# Substitutions in an antibody Fv designed against a bacterial acylphosphatase

The target was a bacterial acylphosphatase, a small enzyme that hydrolyses acyl phosphates.

Target sequence: MVARHIIFSGTVQGVGFRFTAHRMAARHQLTGYVRNLSDGTVEMLAQGSAGDIEDCIRDIQQSLIGHIREIKTEEAPPNPRYADFRITF

Starting Fv sequence: VH: QVQLVQSGAEVKKPGASVKVSCKASGYTFLQYTINWMRQAPGQGLEWMGWITPVDGMETYADKFQGRVTFTLDTSISTAYMELSRLRSDDTAVYYCARDSYRGGALAYWGQGTLVTVSS VL: DVVMTQSPLSLPVTLGQPASISCRSSQSYPKSSRSRNLHWYLQKPGQSPQLLIYLVSKRASGVPDRFSGSGSGTDFTLKISRVEAEDVGVYYCMQAGLDPDTFGQGTKLEIK

Backbone model:
């Protein structure tokens, strides 16, 4: 189990991004959260297998083709208190 | 405790519309999706679609596209399903359920709303 | 759409005996994690469906350990080790690995 902190940049707010991320994370049994940031980006913390996190990001990209300009990913310490994947504010 | 409480039974004529409410409590309404299912008498469960309260995104099963509309009133934590141009084969119990985000498992269900369509 | 086929559709069982219900998907899943999005529900007479098993094999809160789930790929099974009178109802599998979510046609369990 690994955790990754991910920032999506581009035309990523107001386009159903949080819905898409939330759905794709559920399909890959990830835990964590997704939220809009005030700078216009979308933040996602994803926990699971490295392969499942990568597949989730690719599924998000395929669903939102043309909206994502940049994805920045950093490793994060896993936190087992994330029991599900939530949209936060 | 999570609760989903639906509006009462309805009797409608063919060609009319029906609007079923689903009031949620016991959790943060914006954080989870609401799914809609129906069950015709003596038949199995059928998924109609879902709505995501955080951004109002709706997904409808193809069979219902163009006849069903999902809406929300987030101020009272309530989801609505409206089905138009009713036919007799729309007679069913309609359910709302909250998504758990554990692979799409539906852990919390409303009590169901019987909609009867008869001439 | 993914068609979920349950077998049997009618399951009369002697009280205290084991029961087994099969659920098979019409399509392979593109990722193995997607095939894990298989859930089981019980609808007791006159009630709403209730979640029994999620993610193939995990028991929902309050579900007795005589209920177990297994499977992989396209083939899934719900087992009841010793059927009790309260287990009467209709059992549904549901897949959520491919859009749209789809239910099996149901298996009616009755005490004979």
């Amino acid at each position: 189990m690994v955790a990754r902190h991910i920032i999506f940049s581009g035309t990523v707010q107001g386009v159903g991004f949080r819905f898409t991320a939330h759905r794709m994370a559920a399909r890959h049994q990830l835990t964590g959260y997704v939220r809009n940031l005030s700078d216009g980006t979308v933040e996602m913390l994803a926990q699971g297998s490295a392969g499942d996190i990568e597949d989730c990001i690719r599924d998000i990209q395929q669903s939102l083709i043309g909206h994502i300009r940049e994805i920045k990913t950093e490793e994060a310490p896993p936190n087992p208190r994330y029991a599900d994947f939530r949209i936060t504010f | 405790q999570v609760q989903l409480v639906q509006s009462g039974a309805e009797v409608k004529k063919p060609g009319a519309s029906v609007k079923v409410s689903c009031k949620a409590s016991g959790y943060t309404f914006l954080q989870y999706t609401i799914n809609w299912m129906r069950q015709a008498p003596g038949q199995g469960l059928e998924w109609m679609g879902w709505i995501t309260p955080v951004d109002g995104m709706e997904t409808y099963a193809d069979k219902f596209q163009g006849r069903v509309t999902f809406t929300l009133d987030t101020s009272i934590s309530t989801a609505y399903m409206e089905l138009s141009r009713l036919r007799s084969d729309d007679t069913a119990v309609y359910y709302c359920a909250r998504d758990s985000y554990r692979g799409g498992a539906l852990a919390y269900w409303g009590q169901g709303t019987l909609v009867t369509v008869s001439s | 759409d993914v068609v979920m086929t349950q077998s049997p559709l009618s399951l009369p069982v002697t009280l205290g005996q084991p029961a087994s219900i099969s659920c098979r998907s019409s399509q392979s899943y593109p990722k193995s994690s997607r095939s894990r999005n298989l859930h089981w529900y019980l609808q007791k007479p006159g009630q709403s469906p209730q979640l029994l098993i999620y993610l193939v094999s995990k028991r929902a809160s309050g579900v007795p350990d005589r209920f177990s789930g297994s499977g992989s790929g396209t083939d899934f099974t719900l087992k009841i080790s010793r059927v009790e009178a309260e287990d009467v109802g209709v059992y549904y599998c549901m897949q959520a690995g491919l859009d749209p979510d789809t239910f099996g046609q149901g298996t009616k369990l009755e005490i004979k």

The target site combined helical residues, including Phe19, Arg23, Arg27, His28, Asp52 and Asp59, with loop residues such as Gln29 and Ile87. Numbering is sequential along each chain. All structures and outcomes here were computed, not measured. Each round modified the best design so far, called the parent.

## Round 1: light-chain p.Asn37Leu

The p.Asn37Leu variant's predicted affinity decreased sharply. Asn37 had hydrogen-bonded to target Gln29 and the Arg27 backbone. Leucine's side chain cannot form such bonds, a plausible cause, although the variant could not be placed reliably.

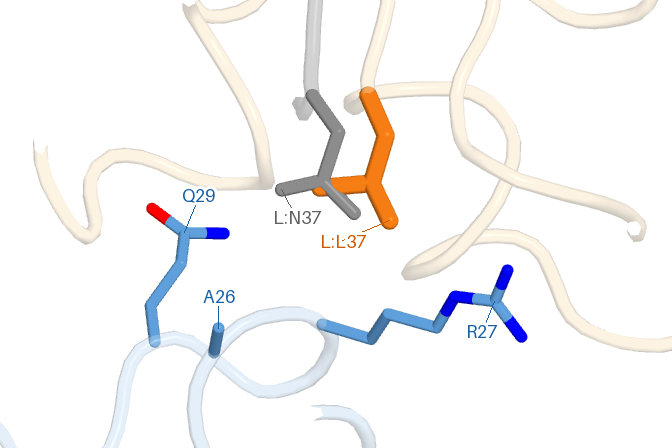
Light-chain p.Asn37Leu, old side chain gray and new orange, with target Ala26, Arg27 and Gln29 in blue. These views use one predicted model apiece and draw its polar contacts as dashes; the text follows the consensus of the predictions, so the two can differ.

## Round 2: heavy-chain p.Leu30Arg/light-chain p.Asp99Tyr

After p.Leu30Arg/p.Asp99Tyr, the binder showed a predicted loss in affinity. Leu30 had rested against target Phe89, and Asp99 had formed salt bridges with target Arg23 and Arg27. The variant's binding mode was uncertain, and neither substitution could be singled out.

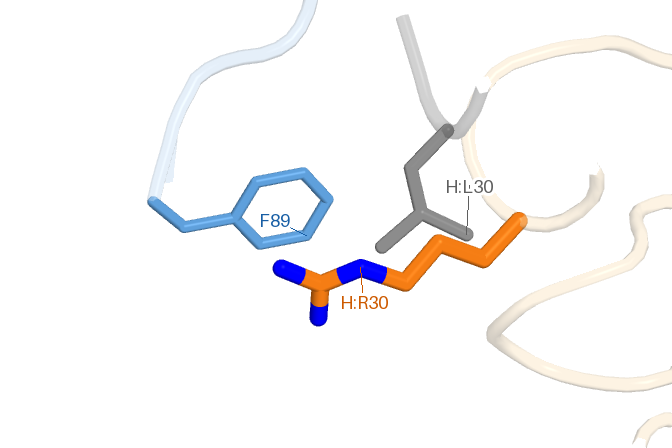
Heavy-chain p.Leu30Arg with target Phe89.

## Round 3: heavy-chain p.Gly104Leu/light-chain p.Lys31Thr

With p.Gly104Leu/p.Lys31Thr, the Fv was modelled as a much tighter partner and became the parent. Leu104 packed against target Arg23 and Ala26, where glycine had made no lasting contact. Thr31 gave up lysine's salt bridge to target Asp55 but removed a positive charge near target Arg58. Added packing, reduced repulsion or both may have helped.

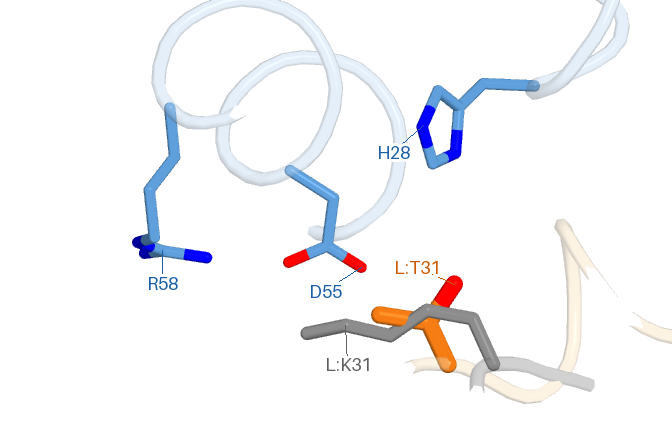
Light-chain p.Lys31Thr with target His28, Asp55 and Arg58.

## Round 4: light-chain p.Ser33Asp/p.Asp99Phe

The p.Ser33Asp/p.Asp99Phe variant's computed affinity fell steeply. Ser33 had hydrogen-bonded to target His28, and phenylalanine removed the Asp99 charge that paired with target Arg23 and Arg27. No dependable structure emerged to show new contacts.

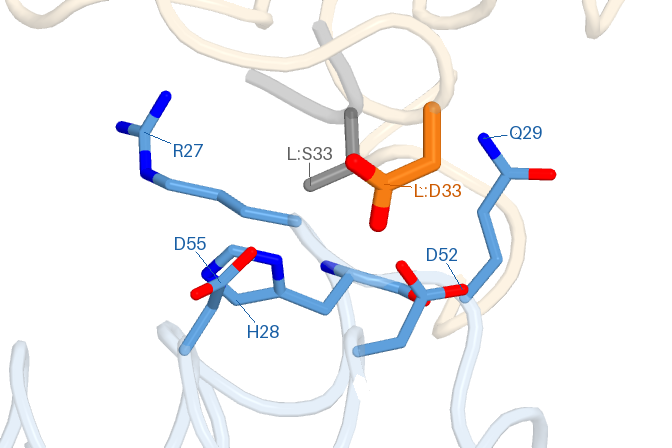
Light-chain p.Ser33Asp with target His28, Asp52 and Asp55.

## Round 5: heavy-chain p.Asp55Phe/light-chain p.Ser33Tyr

After p.Asp55Phe/p.Ser33Tyr, the binder showed a large predicted loss in affinity. Phe55 lay against target Arg18, Phe19 and Ile87, replacing aspartate's faint contacts. Tyr33 met target His28 and Asp55 but lacked serine's hydrogen bond. Elsewhere, bonds to target Gln29 disappeared while others formed, so the contacts did not clearly explain the loss.

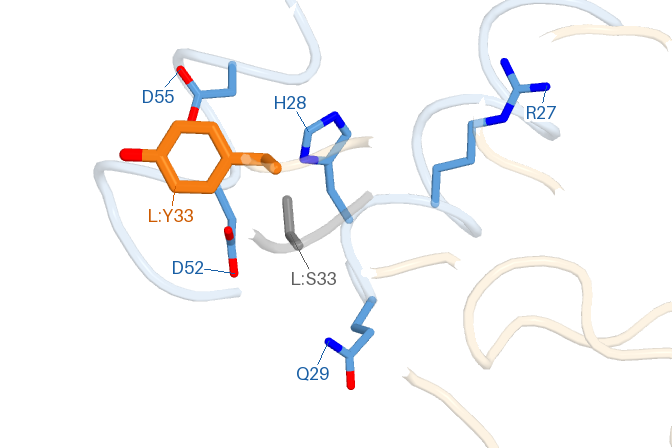
Light-chain p.Ser33Tyr with target His28, Gln29 and Asp55.

## Round 6: light-chain p.Asn37Thr/p.Asp99Leu

With p.Asn37Thr/p.Asp99Leu, the Fv was expected to be a far looser partner. Both original residues had made polar contacts with target Arg27. Their removal probably mattered, though the modelled complex was unreliable.

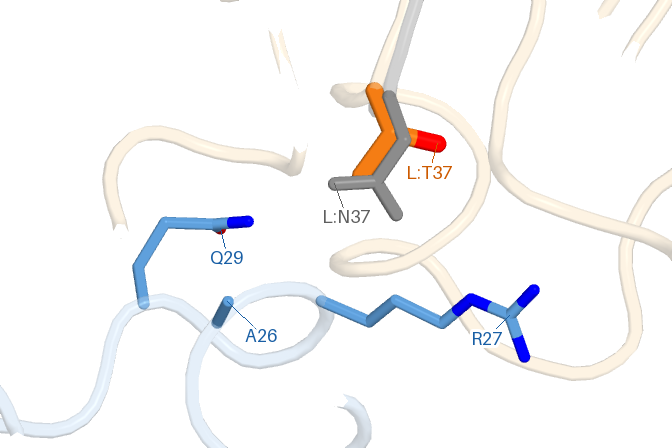
Light-chain p.Asn37Thr with target Ala26, Arg27 and Gln29.

## Round 7: heavy-chain p.Gln31Glu/light-chain p.Arg34Gly

The p.Gln31Glu/p.Arg34Gly variant's predicted affinity decreased. Heavy-chain position 31 only grazed the target with either residue. Gly34 lost arginine's salt bridge to target Asp59, making it the likelier cause.

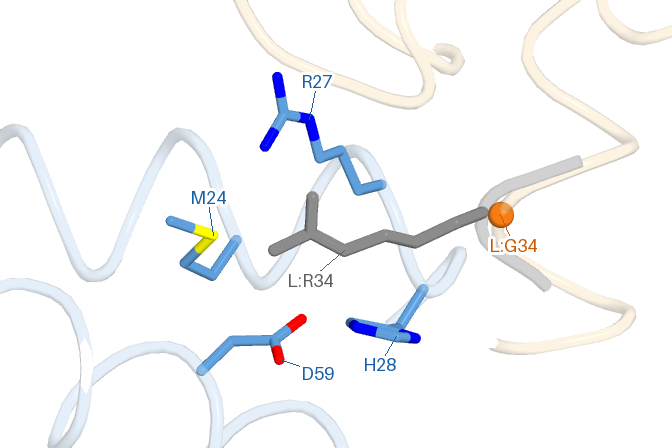
Light-chain p.Arg34Gly with target Arg27 and Asp59.

## Round 8: heavy-chain p.Val54Asp/light-chain p.Asp101Gly

After p.Val54Asp/p.Asp101Gly, computed affinity roughly matched that of the parent, which was retained. Asp54 exchanged valine's packing against target Ile87 and Phe89 for Phe19 contact and an Arg18 salt bridge. Gly101 lost a bridge to target Arg23. These effects may have cancelled.

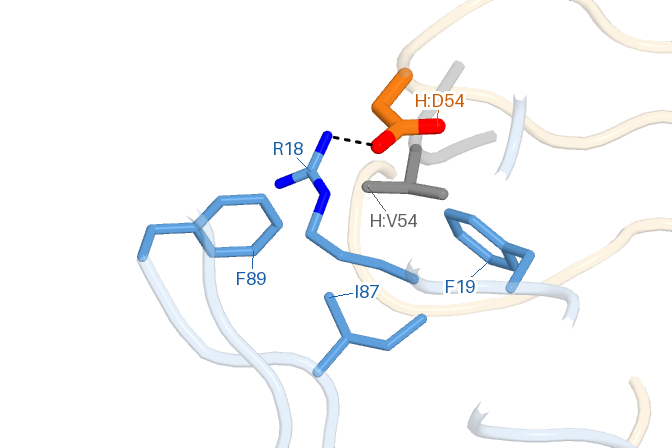
Heavy-chain p.Val54Asp with target Arg18, Phe19, Ile87 and Phe89.

## Round 9: light-chain p.Arg34Pro/p.Asn37Thr

Introducing p.Arg34Pro/p.Asn37Thr gave a looser predicted partner. Pro34 touched target His28 and Thr37 touched target Arg27, but arginine's salt bridge and asparagine's hydrogen bonds were gone. The remaining packing apparently did not compensate.

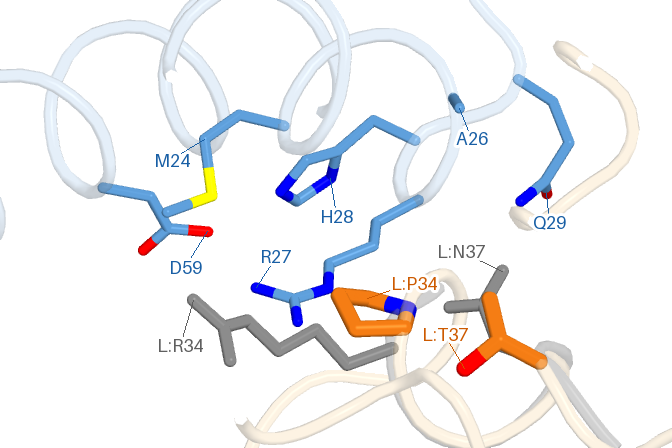
Light-chain p.Arg34Pro/p.Asn37Thr with target Arg27, His28, Gln29 and Asp59.

## Round 10: heavy-chain p.Leu104Gln/light-chain p.Arg34Leu

The p.Leu104Gln/p.Arg34Leu variant's modelled affinity was about maintained, and the parent stayed. Gln104 kept contact with target Arg23 but not Ala26. Leu34 lost the bridge to target Asp59, perhaps offset by packing against target Arg27 and His28 without charge repulsion.

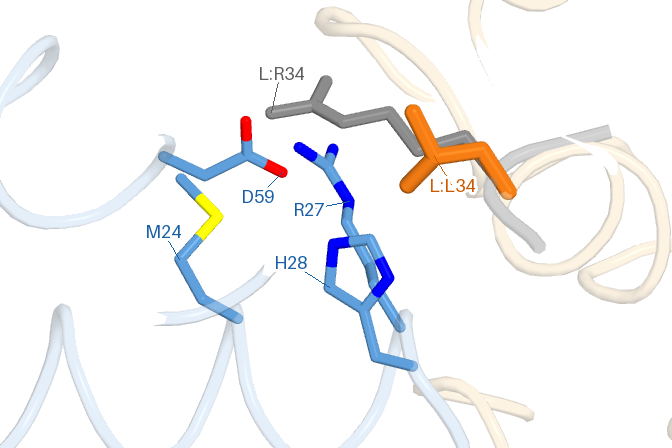
Light-chain p.Arg34Leu with target Arg27, His28 and Asp59.

## Round 11: light-chain p.Gly97Tyr/p.Asp99Trp

After p.Gly97Tyr/p.Asp99Trp, the binder showed a large computed loss in affinity. Gly97 had brushed target Arg27, a salt-bridge partner of Asp99. Lost charge or aromatic crowding could have been responsible, but no trustworthy placement was obtained.

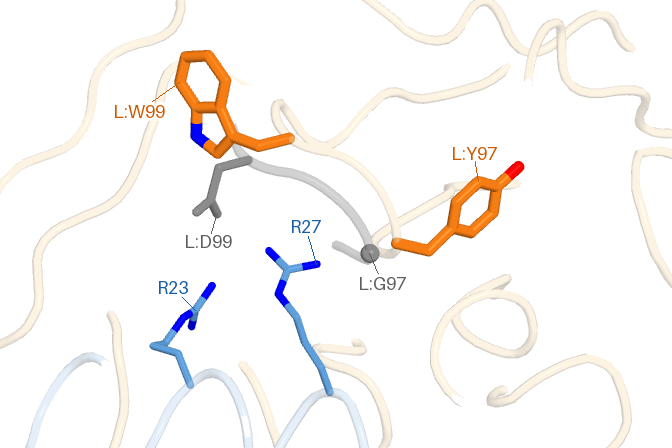
Light-chain p.Gly97Tyr/p.Asp99Trp with target Arg23 and Arg27.

## Round 12: heavy-chain p.Thr52Ala

With p.Thr52Ala, the Fv was predicted to be a tighter partner and became the parent. Alanine preserved threonine's contact with target Phe19, which heavy-chain Val54 and Met57 now also reached. The smaller side chain may have let its neighbours close around the ring. Light-chain Asn37 lost its bond to target Gln29, suggesting that bond was dispensable.

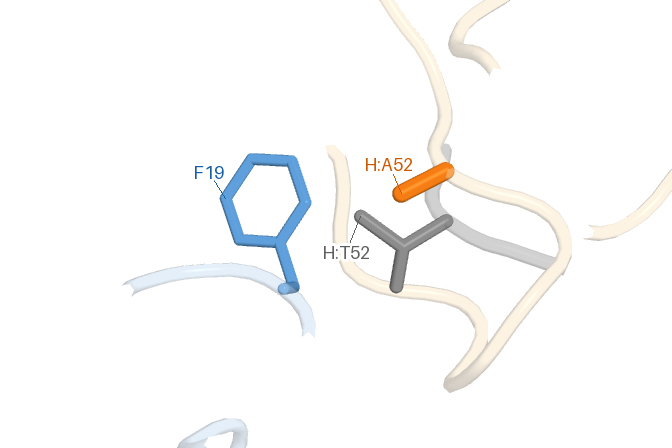
Heavy-chain p.Thr52Ala with target Phe19.

## Round 13: heavy-chain p.Met57Ser

The p.Met57Ser variant's predicted affinity was essentially maintained, and the parent was kept. Serine only skimmed target Gly16 and Phe19, where methionine had packed, implying that this packing contributed little.

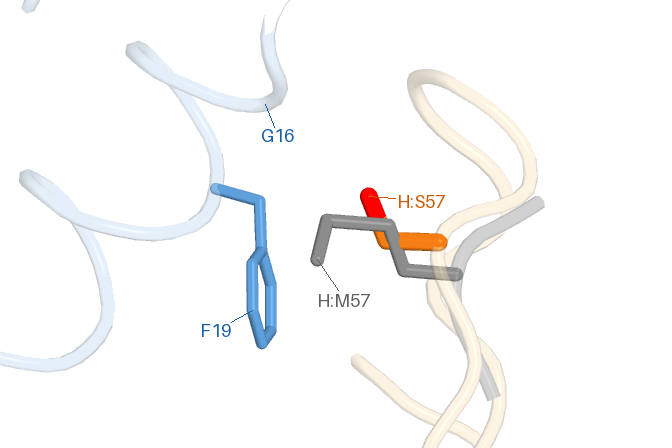
Heavy-chain p.Met57Ser with target Gly16 and Phe19.

## Round 14: light-chain p.Arg34His/p.Asn37Leu

After p.Arg34His/p.Asn37Leu, modelled affinity dropped far below the parent's. His34 replaced the salt bridge to target Asp59 with a hydrogen bond. Leu37 still touched target Arg27 but no longer bonded to its backbone, a likely contributor given round 1.

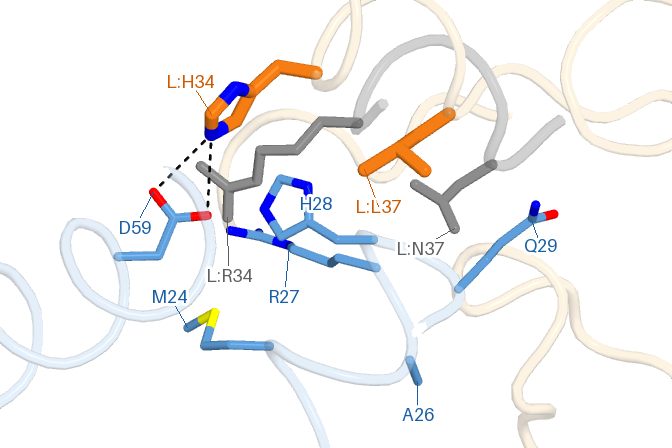
Light-chain p.Arg34His/p.Asn37Leu with target Arg27, His28 and Asp59.

## Round 15: light-chain p.Arg34Gly

Alone, p.Arg34Gly made the Fv a looser predicted partner. Glycine lost both the packing against target His28 and the Asp59 salt bridge. Since leucine was tolerated in the round 10 pair, side-chain contact may have mattered more than charge.

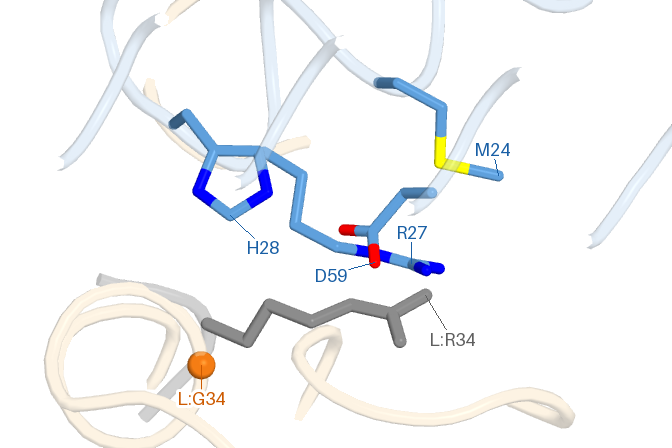
Light-chain p.Arg34Gly with target His28 and Asp59.

## Round 16: heavy-chain p.Gly103Trp

The p.Gly103Trp variant's computed affinity decreased. Gly103 had shared a main-chain hydrogen bond with target Ala26, whereas tryptophan found no stable contact. Heavy-chain Arg102 newly engaged target Ala83 and Asp84, suggesting that the added bulk shifted the loop.

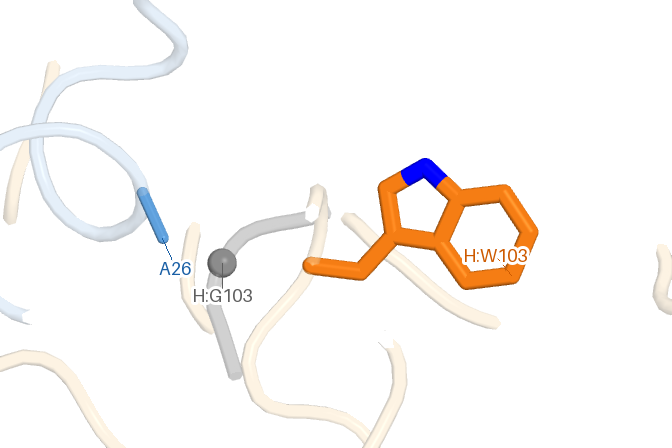
Heavy-chain p.Gly103Trp with target Ala26.

## Round 17: heavy-chain p.Gly56Asp/light-chain p.Ser33Gln

After p.Gly56Asp/p.Ser33Gln, the binder showed a predicted gain in affinity and became the parent. Gln33 stayed against target His28 and traded serine's hydrogen bonds for one to target Asp52, while light-chain Arg34 gained packing against target Met24 and Arg27. Position 56 made no persistent contact either way. Glutamine's longer reach was thus a plausible cause, but was not isolated.

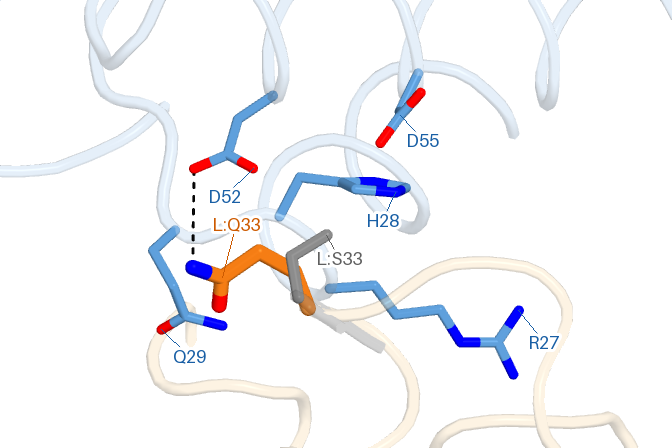
Light-chain p.Ser33Gln with target His28, Gln29 and Asp52.

## Round 18: heavy-chain p.Trp50Phe/p.Leu104Glu

With p.Trp50Phe/p.Leu104Glu, the Fv was modelled as a looser partner. Phe50 kept tryptophan's contacts with target Phe19 and Arg23. Glu104 formed salt bridges with target Arg23 and Arg27 but lost leucine's packing against Ala26 and Arg27. The smaller ring or the cost of burying a charge may have outweighed the bridges.

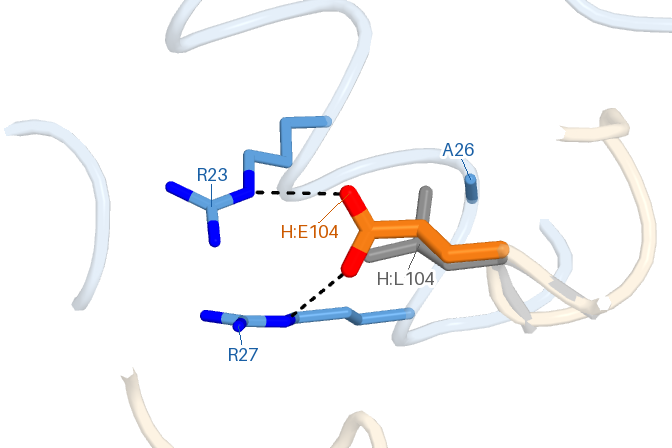
Heavy-chain p.Leu104Glu with target Arg23, Ala26 and Arg27.

## The best design and the target's preferences

The round 17 variant ranked best, with predicted binding far stronger than the start's and a confidently modelled interface. It carried heavy-chain p.Thr52Ala/p.Gly56Asp/p.Gly104Leu and light-chain p.Lys31Thr/p.Ser33Gln.

Final Fv sequence: VH: QVQLVQSGAEVKKPGASVKVSCKASGYTFLQYTINWMRQAPGQGLEWMGWIAPVDDMETYADKFQGRVTFTLDTSISTAYMELSRLRSDDTAVYYCARDSYRGLALAYWGQGTLVTVSS VL: DVVMTQSPLSLPVTLGQPASISCRSSQSYPTSQRSRNLHWYLQKPGQSPQLLIYLVSKRASGVPDRFSGSGSGTDFTLKISRVEAEDVGVYYCMQAGLDPDTFGQGTKLEIK

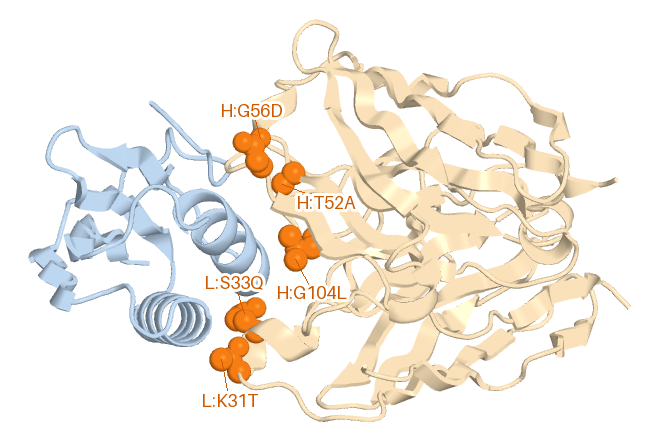
The final complex, target pale blue and binder pale orange, with side chains that differ from the start as orange spheres.

In the light chain, the predictions favored Asn37 bonding to the target Arg27 backbone and an acidic Asp99 facing target Arg23 and Arg27. Every variant replacing either fared worse, although Asp99 was never changed alone. They also favored a substantial side chain at position 34 and, within paired substitutions, a neutral Thr31 and a polar Gln33 reaching target Asp52.

In the heavy chain, they favored a small Ala52 beside target Phe19 and Gly103 against target Ala26. Paired substitutions also supported a large aromatic Trp50 and an uncharged residue such as Leu104 against target Arg23, while position 57 tolerated serine.

The predictions argued against hydrophobic replacements for light-chain Asn37 or Asp99, glycine at light-chain 34 and bulk at heavy-chain 103. Extra salt bridges or aromatic contacts did not by themselves ensure a better design.